# Side-chain substitutions in a minibinder against a Panicum hallii FBD domain-containing protein

The surface covered by the binder was a largely helical face of an FBD domain-containing protein from Panicum hallii, where a phenylalanine and a leucine lay among polar and charged residues. Binding was never measured; all structures and outcomes were computed.

Target sequence, possibly a single domain of the protein: MAAFSPANSFPAFDIEKLVKLAGFYPHDFNFEEMNQLRFQLHLYIAGVRNDESFKILRNLSELSMMIVKRDMVSRYDIVCKLPVATAGVERIFFLMQ

Starting 92-residue minibinder: MSRREFLEIAAELYDEFRPSSSRIASILRGFIKTIETTSGTVEEFLEALRGYIEEYAAEAEASGSEEDEEDVAYLRRFLRALERRVRRREAQ

A model of the two together, with the target as the first chain:
Amino acid sequence: MAAFSPANSFPAFDIEKLVKLAGFYPHDFNFEEMNQLRFQLHLYIAGVRNDESFKILRNLSELSMMIVKRDMVSRYDIVCKLPVATAGVERIFFLMQ
Amino acid sequence: MSRREFLEIAAELYDEFRPSSSRIASILRGFIKTIETTSGTVEEFLEALRGYIEEYAAEAEASGSEEDEEDVAYLRRFLRALERRVRRREAQ
């Protein structure tokens, strides 16, 4: 899985593909949350591509640790509901508690 | 400008625009909810809305849907009005 891979400025990040993925989980994303998801994805990608701390990240594990370190799970709560976003983050967050 | 001030401006503008389309209302309520619950700068929120509109515009052009093009035009008017209010408030 490479949708959130950070190496080289998140080259596989694609909002439309991620929104399509969310469409397979309608119990997790109502209409308002689908629009929020789009807005949060825009905020997320613009923020991380313009942040020097994120430019050096090589893999999902390092990304997940940075997301937890920066307290970004609550900031991007709808994005973190995506299965491809949460597997690494959940594992790291769970271990750090 | 604080996120709370921006939220107030966006909500006031939403009420003034009074969108009758459920599609437009859902989009703009989702935007306002994002401002309310997600940390970000005013510039980041404005760019998120602009990006949303650009994606919608690309889909409208590809499909040739007049309804979608009208939605895009409406959203662009909202964005422009929002940007003007932000500039005016920051000039004070």
């Amino acid at each position: 899985m490479a949708a959130f891979s950070p190496a080289n400025s998140f080259p596989a990040f694609d909002i439309e593909k991620l929104v399509k993925l969310a469409g397979f989980y309608p119990h997790d994303f109502n209409f308002e949350e689908m629009n929020q998801l789009r807005f949060q994805l825009h905020l997320y990608i613009a923020g991380v591509r313009n942040d020097e701390s994120f430019k050096i990240l090589r893999n999902l594990s390092e990304l997940s640790m940075m997301i937890v370190k920066r307290d970004m799970v609550s900031r991007y709560d709808i994005v973190c509901k995506l299965p491809v976003a949460t597997a690494g983050v959940e594992r790291i967050f769970f271990l750090m508690q | 400008m604080s996120r709370r001030e921006f939220l107030e401006i966006a909500a006031e503008l939403y009420d003034e625009f009074r969108p009758s389309s459920s599609r437009i209302a859902s989009i703009l309520r989702g935007f306002i909810k994002t401002i309310e619950t997600t940390s970000g700068t005013v510039e980041e929120f404005l760019e998120a809305l602009r990006g949303y509109i650009e994606e919608y515009a690309a889909e409208a052009e590809a499909s040739g849907s007049e309804e979608d093009e009208e939605d895009v035009a409406y959203l662009r008017r909202f964005l422009r009005a929002l940007e003007r209010r932000v500039r005016r408030r920051e000039a004070q």

Initially, binder helices 2 and 3 enclosed target F39 with F31, T34, L49 and Y52, while binder F45 and A48 covered target L43. The loop between these helices reached target R75. Each trial modified the best design so far, termed the incumbent.

## 1. G40S and Y52R

The G40S/Y52R variant was expected to bind much more weakly than the starting design. Binder Y52, in helix 3, had hydrogen-bonded to target N35 and rested against target R38 and F39, whereas G40 in the binder loop had no steady contact. The variant could not be placed reliably. Repulsion between the new arginine and target R38 was plausible, but so was strain from replacing a loop glycine.

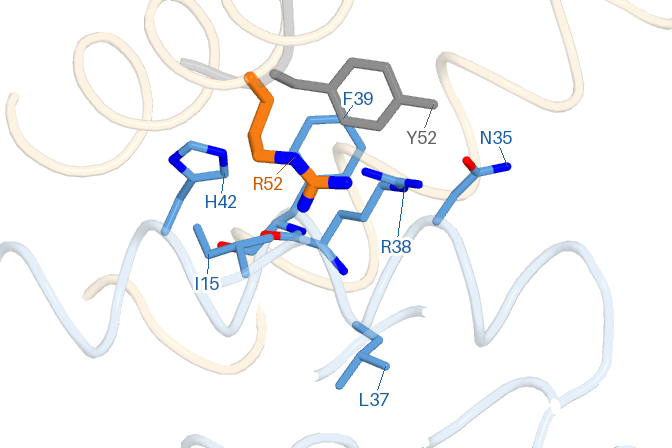
Y52R overlaid on the earlier pose, with the old side chain gray, the new one orange, and target residues, including N35, R38 and F39, blue. Throughout, dashed lines are the polar contacts of just the one model drawn; only those that persist from model to model count as bonds in the text.

## 2. T34V and T38V

With T34V and T38V, predicted binding came out stronger than for the incumbent, and both were carried forward. In binder helix 2, V34 kept the threonine's contact with target F39 and added target L43. In the binder loop, position 38 exchanged hydrogen bonds to target Q40 and the R75 backbone for packing against target L43 and Y76. Binder E59 also gained a salt bridge to target R38. Replacing hydroxyls with methyls probably suited the nonpolar patch, although neither substitution was tested alone.

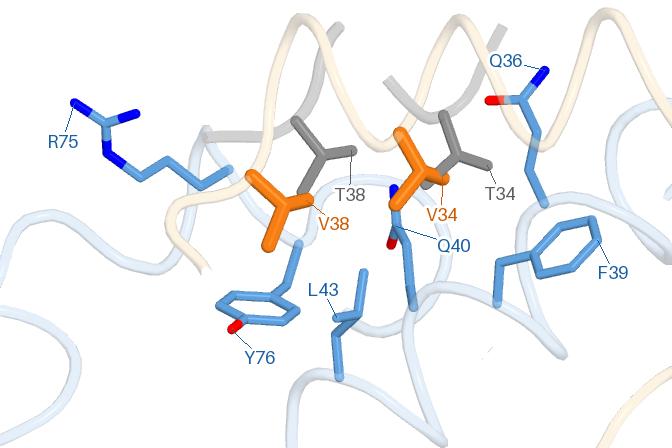
T34V and T38V beside target F39, Q40, L43, R75 and Y76.

## 3. V72A

V72A, compared with the incumbent, was predicted to reduce affinity sharply. Binder V72, in helix 4, had no persistent target contact, yet the variant lacked a dependable bound orientation. The contacts did not explain this; the smaller side chain may have loosened the binder's own fold.

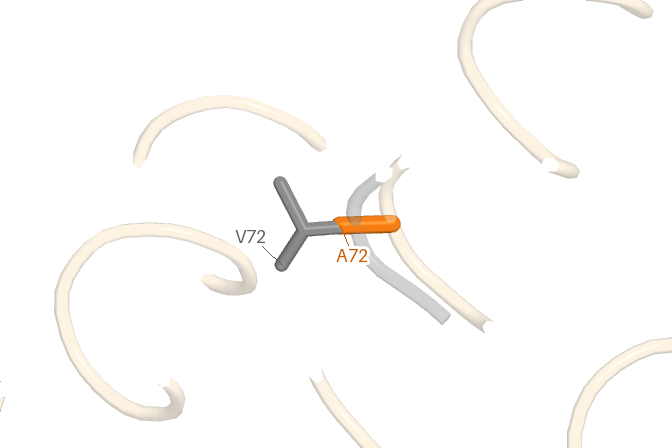
V72A, with no target residue close enough to be drawn.

## 4. V38Y

The V38Y variant was expected to show far weaker binding than the incumbent. The binder's loop valine had fitted against target L43 and Y76, and with tyrosine no convincing complex emerged. The site presumably had too little room for an aromatic ring.

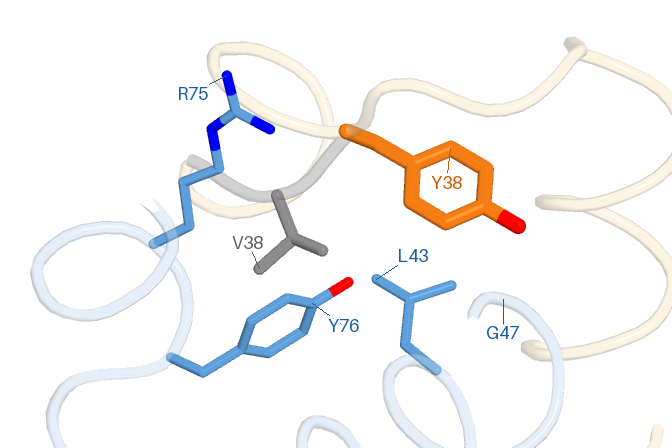
V38Y near target L43, G47, R75 and Y76.

## 5. S39Q and E59H

With S39Q and E59H, modelled binding was about equal to that of the incumbent, which was retained. In the binder loop, Q39 hydrogen-bonded to target R75, which serine had only grazed. In binder helix 3, H59 gave up the salt bridge to target R38 but also escaped the like charge of target E16. These gains and losses may have cancelled.

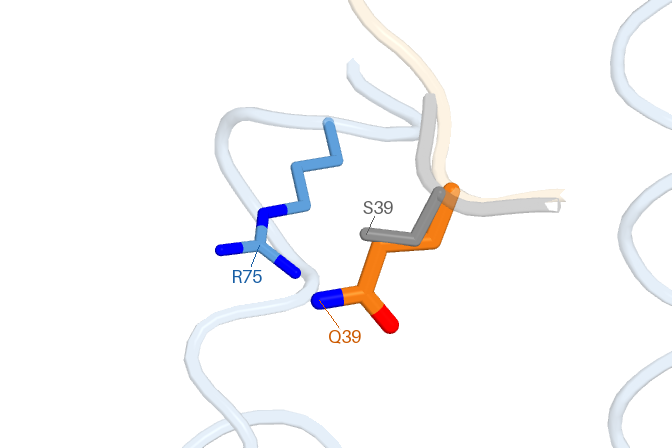
S39Q beside target R75.

## 6. S26Q and A48M

S26Q with A48M was predicted to lower affinity greatly relative to the incumbent. Binder S26, in helix 2, had touched target F31 and hydrogen-bonded to target N35; binder A48, in helix 3, had lain against target H42 and L43. The variant's placement was uncertain, and either longer side chain could have crowded the interface.

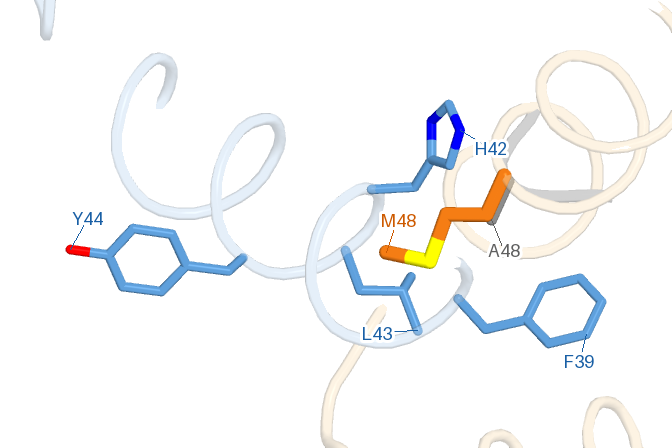
A48M overlaid on the earlier pose, near target F39, H42 and L43.

## 7. K33L and E44D

The K33L/E44D variant was expected to bind more strongly than the incumbent and replaced it. In binder helix 2, L33 settled against target Q36, which lysine had scarcely reached. Binder D44, in helix 3, stayed peripheral like the glutamate before it, brushing target L43 and A46. The leucine's packing offered a possible explanation, but the two effects were not separated.

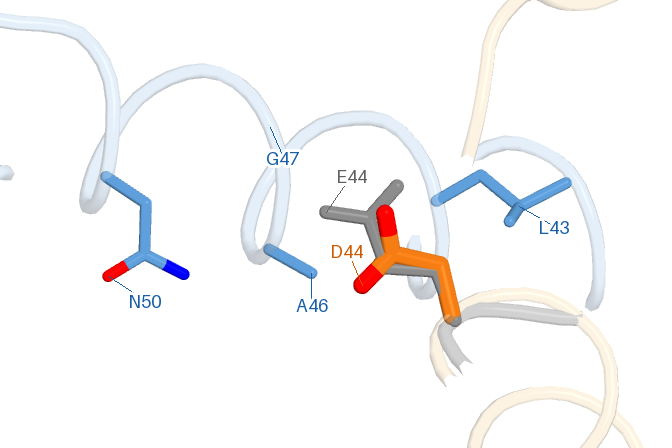
E44D near target L43, A46, G47 and N50.

## 8. Y52N

With Y52N, computed binding came out weaker than for the incumbent. Binder N52 still met target R38 and F39 but lost the tyrosine's packing and hydrogen bond with target N35. A polar amide was probably a poorer neighbor for target F39, and a new hydrogen bond from binder S26 to target E32 apparently did not compensate.

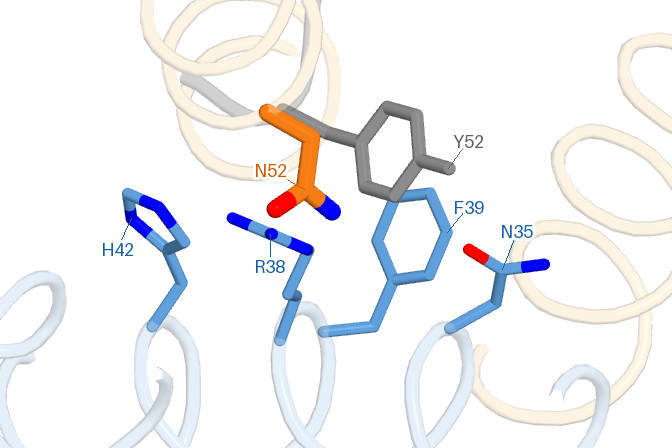
Y52N among target N35, R38, F39 and H42.

## 9. E47S and E55R

E47S with E55R, compared with the incumbent, was predicted to reduce affinity severely. In binder helix 3, E47 had only skimmed target H42, whereas E55 had hydrogen-bonded to it and formed a salt bridge with target R38. No reliable binding mode remained. Charge reversal beside that arginine was the likelier cause, though it was not isolated.

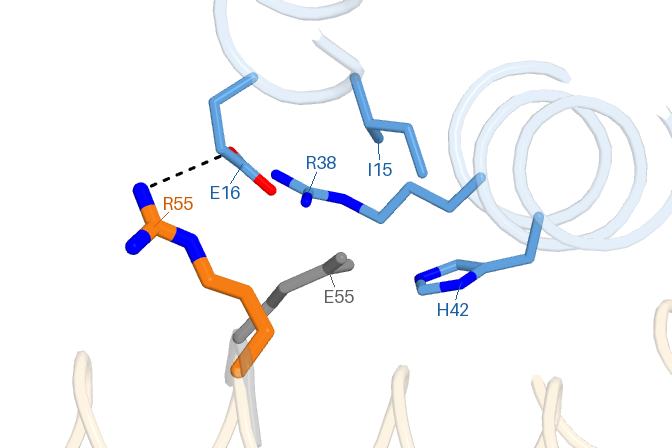
E55R near target I15, E16, R38 and H42.

## 10. R23L and S26N

The R23L/S26N variant was expected to show much weaker binding than the incumbent. Both original residues, in binder helix 2, had leaned on target F31, and the serine had hydrogen-bonded to target N35. The variant's position on the target was unresolved. Crowding at binder position 26, loss of the arginine's reach, or both could have been responsible.

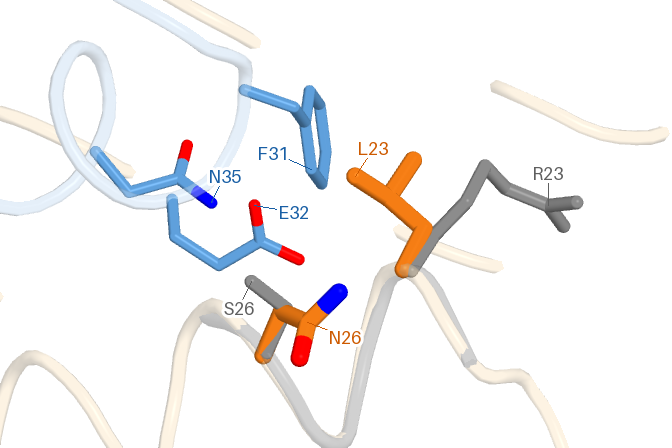
R23L and S26N overlaid on the earlier pose, beside target F31, E32 and N35.

## 11. E55D

With E55D, predicted binding was far weaker than for the incumbent. Binder D55 kept the hydrogen bond to target H42 and stayed near the like-charged target E16, but lost the salt bridge and packing with target R38. Negative charge alone therefore seemed insufficient: glutamate's extra methylene was probably needed to reach the arginine.

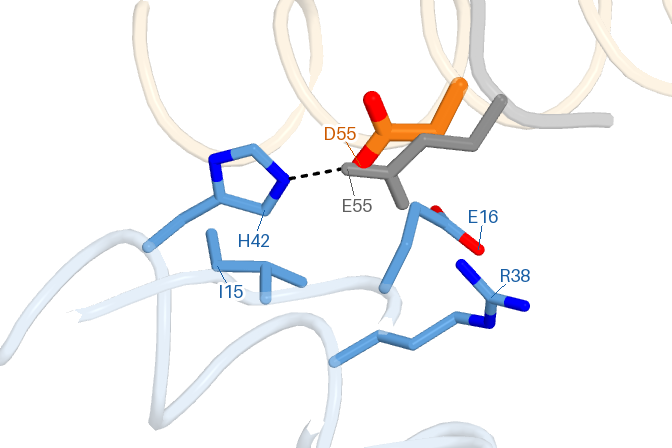
E55D beside target E16, R38 and H42.

## 12. Y52V

Y52V, compared with the incumbent, was predicted to enhance affinity and was carried forward. Binder V52 maintained contact with target R38 and F39 while giving up target N35. Other binder residues filled in: I27 packed against target N35, and Y56 hydrogen-bonded to target N35 and R38. Binder E55 and E59 also no longer lay close to target E16. A compact nonpolar side chain may have let the helices seat more favorably.

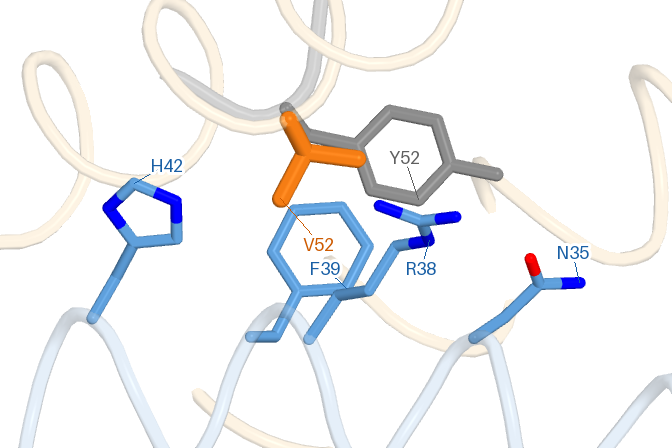
Y52V among target N35, R38, F39 and H42.

## 13. F45K and D71N

The F45K/D71N variant was expected to bind far more weakly than the incumbent. Binder K45, in helix 3, still touched target L43, and position 71, in helix 4, had no steady target contact before or after. However, binder I27 lost target N35, and binder Y56 lost its hydrogen bonds to target N35 and R38. A charge beside the target leucine may have disturbed the interface, although D71N could have contributed.

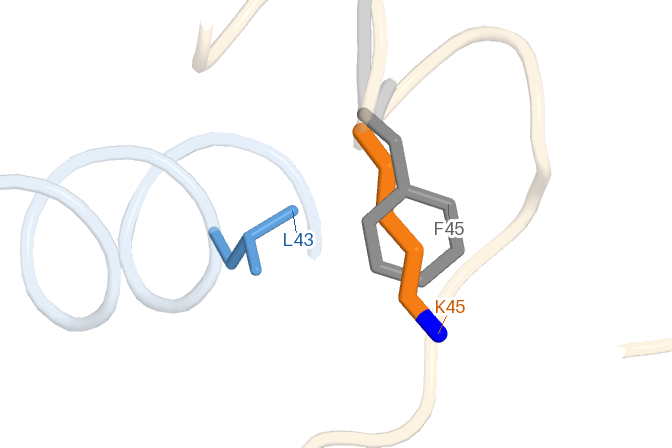
F45K beside target L43.

## 14. F45Y

With F45Y, modelled binding came out about equal to that of the incumbent, which stayed in place. Either ring covered target L43, suggesting that the added hydroxyl was tolerated. Binder V34 gained contact with target Q40, while binder S39 lost a hydrogen bond to target R75 and binder A48 lost its packing against target L43.

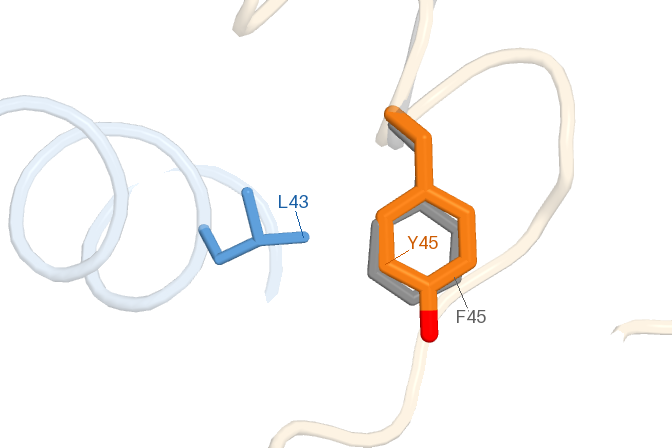
F45Y beside target L43.

## 15. V52L and E55I

V52L with E55I was predicted to cut affinity steeply relative to the incumbent. Binder V52 had rested on target R38 and F39, and binder E55 had made polar bonds to target R38 and H42. No trustworthy arrangement was found for the variant. Isoleucine's inability to form those bonds was a likely cause; the leucine's role remained unknown.

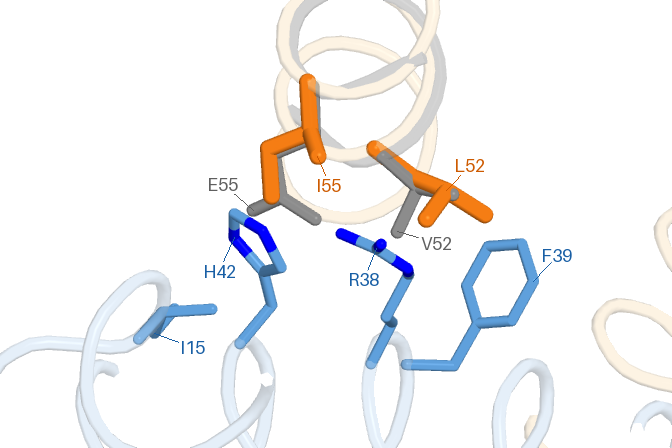
V52L and E55I overlaid on the earlier pose, near target R38, F39 and H42.

## 16. F31K and L33K

The F31K/L33K variant was expected to show much weaker binding than the incumbent. In binder helix 2, F31 had contacted target F39 and L33 had contacted target Q36; with the lysines, the complex was poorly defined. Because earlier designs had accommodated K33, a charge in place of binder F31 was the more probable source of so large a loss.

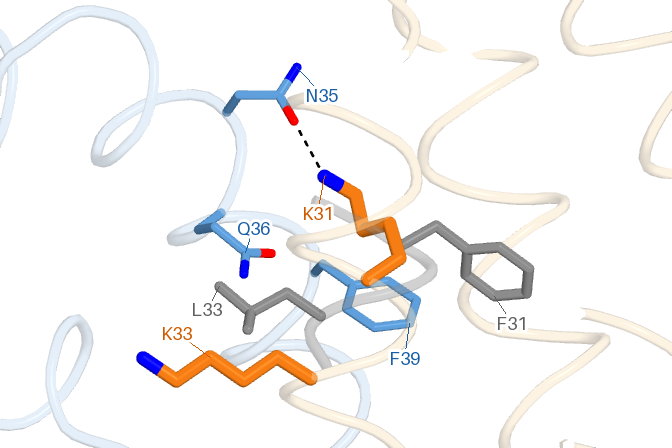
F31K and L33K near target N35, Q36 and F39.

## 17. V34T and V52F

With V34T and V52F, computed binding was on par with the incumbent, and neither was adopted. Binder T34 kept the valine's contacts with target F39 and L43, and binder F52 reached target N35 in addition to R38 and F39. Possibly offsetting this, binder S26 lost its hydrogen bond to target N35, binder I27 and L33 lost packing, and binder E55 and E59 again approached target E16.

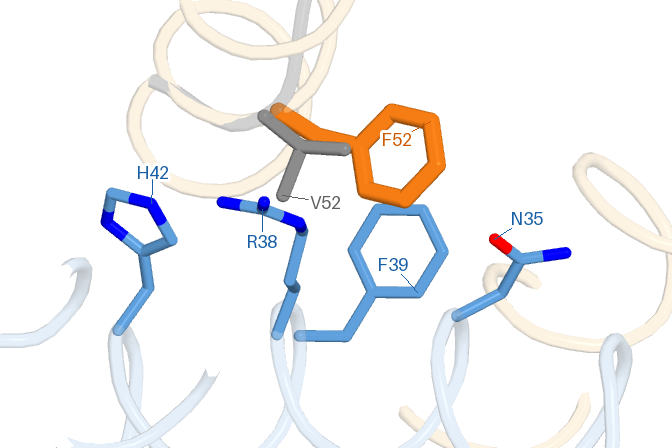
V52F among target N35, R38, F39 and H42.

## 18. G51T and E55F

G51T with E55F, compared with the incumbent, was predicted to reduce affinity. In binder helix 3, T51 pressed against target H42, which glycine had hardly met. Binder F55 lay against target E16 and R38 without the glutamate's salt bridge or hydrogen bond, and binder Y56 lost its hydrogen bond to target R38. The added packing apparently could not replace these polar interactions.

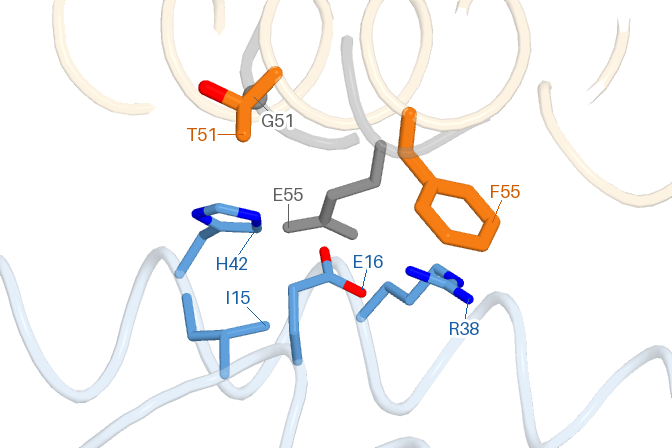
G51T and E55F near target I15, E16, R38 and H42.

## Final design and preferences of the target

The best design overall came from trial 12 and carried K33L, T34V, T38V, E44D and Y52V. It was predicted to bind far better than the starting design, through a confidently modelled interface.

Final sequence: MSRREFLEIAAELYDEFRPSSSRIASILRGFILVIETVSGTVEDFLEALRGVIEEYAAEAEASGSEEDEEDVAYLRRFLRALERRVRRREAQ

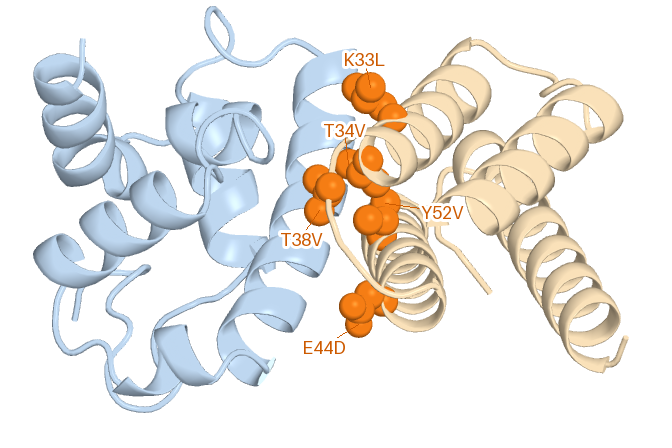
The final complex, with the target pale blue, the binder pale orange, and side chains that differ from the start as orange spheres.

The predictions favored a nonpolar cover over target F39 and L43, supplied by binder I27, F31, V34, V38, F45, A48, L49 and V52. Compact valines suited binder positions 38 and 52, although phenylalanine at 52 was tolerated alongside T34, and position 45 accepted phenylalanine or tyrosine.

Around this patch, they favored polar side chains of suitable reach, most clearly glutamate at binder position 55, bridging target R38 and H42. Binder S26 and Y56 hydrogen-bonded to target N35, and binder Y56 and E59 also engaged target R38. At the edges, binder R23, R29, L33 and S39 met target F31, E32, Q36 and R75, respectively.

In the binder, the predictions disfavored tyrosine at 38, asparagine at 52, a shorter acid at 55, and trimming V72 despite its lack of steady target contact. On the less direct evidence of paired substitutions, they also argued against positive charge at 31, 45, 52 or 55, nonpolar residues at 55, and larger side chains at 26 or 48.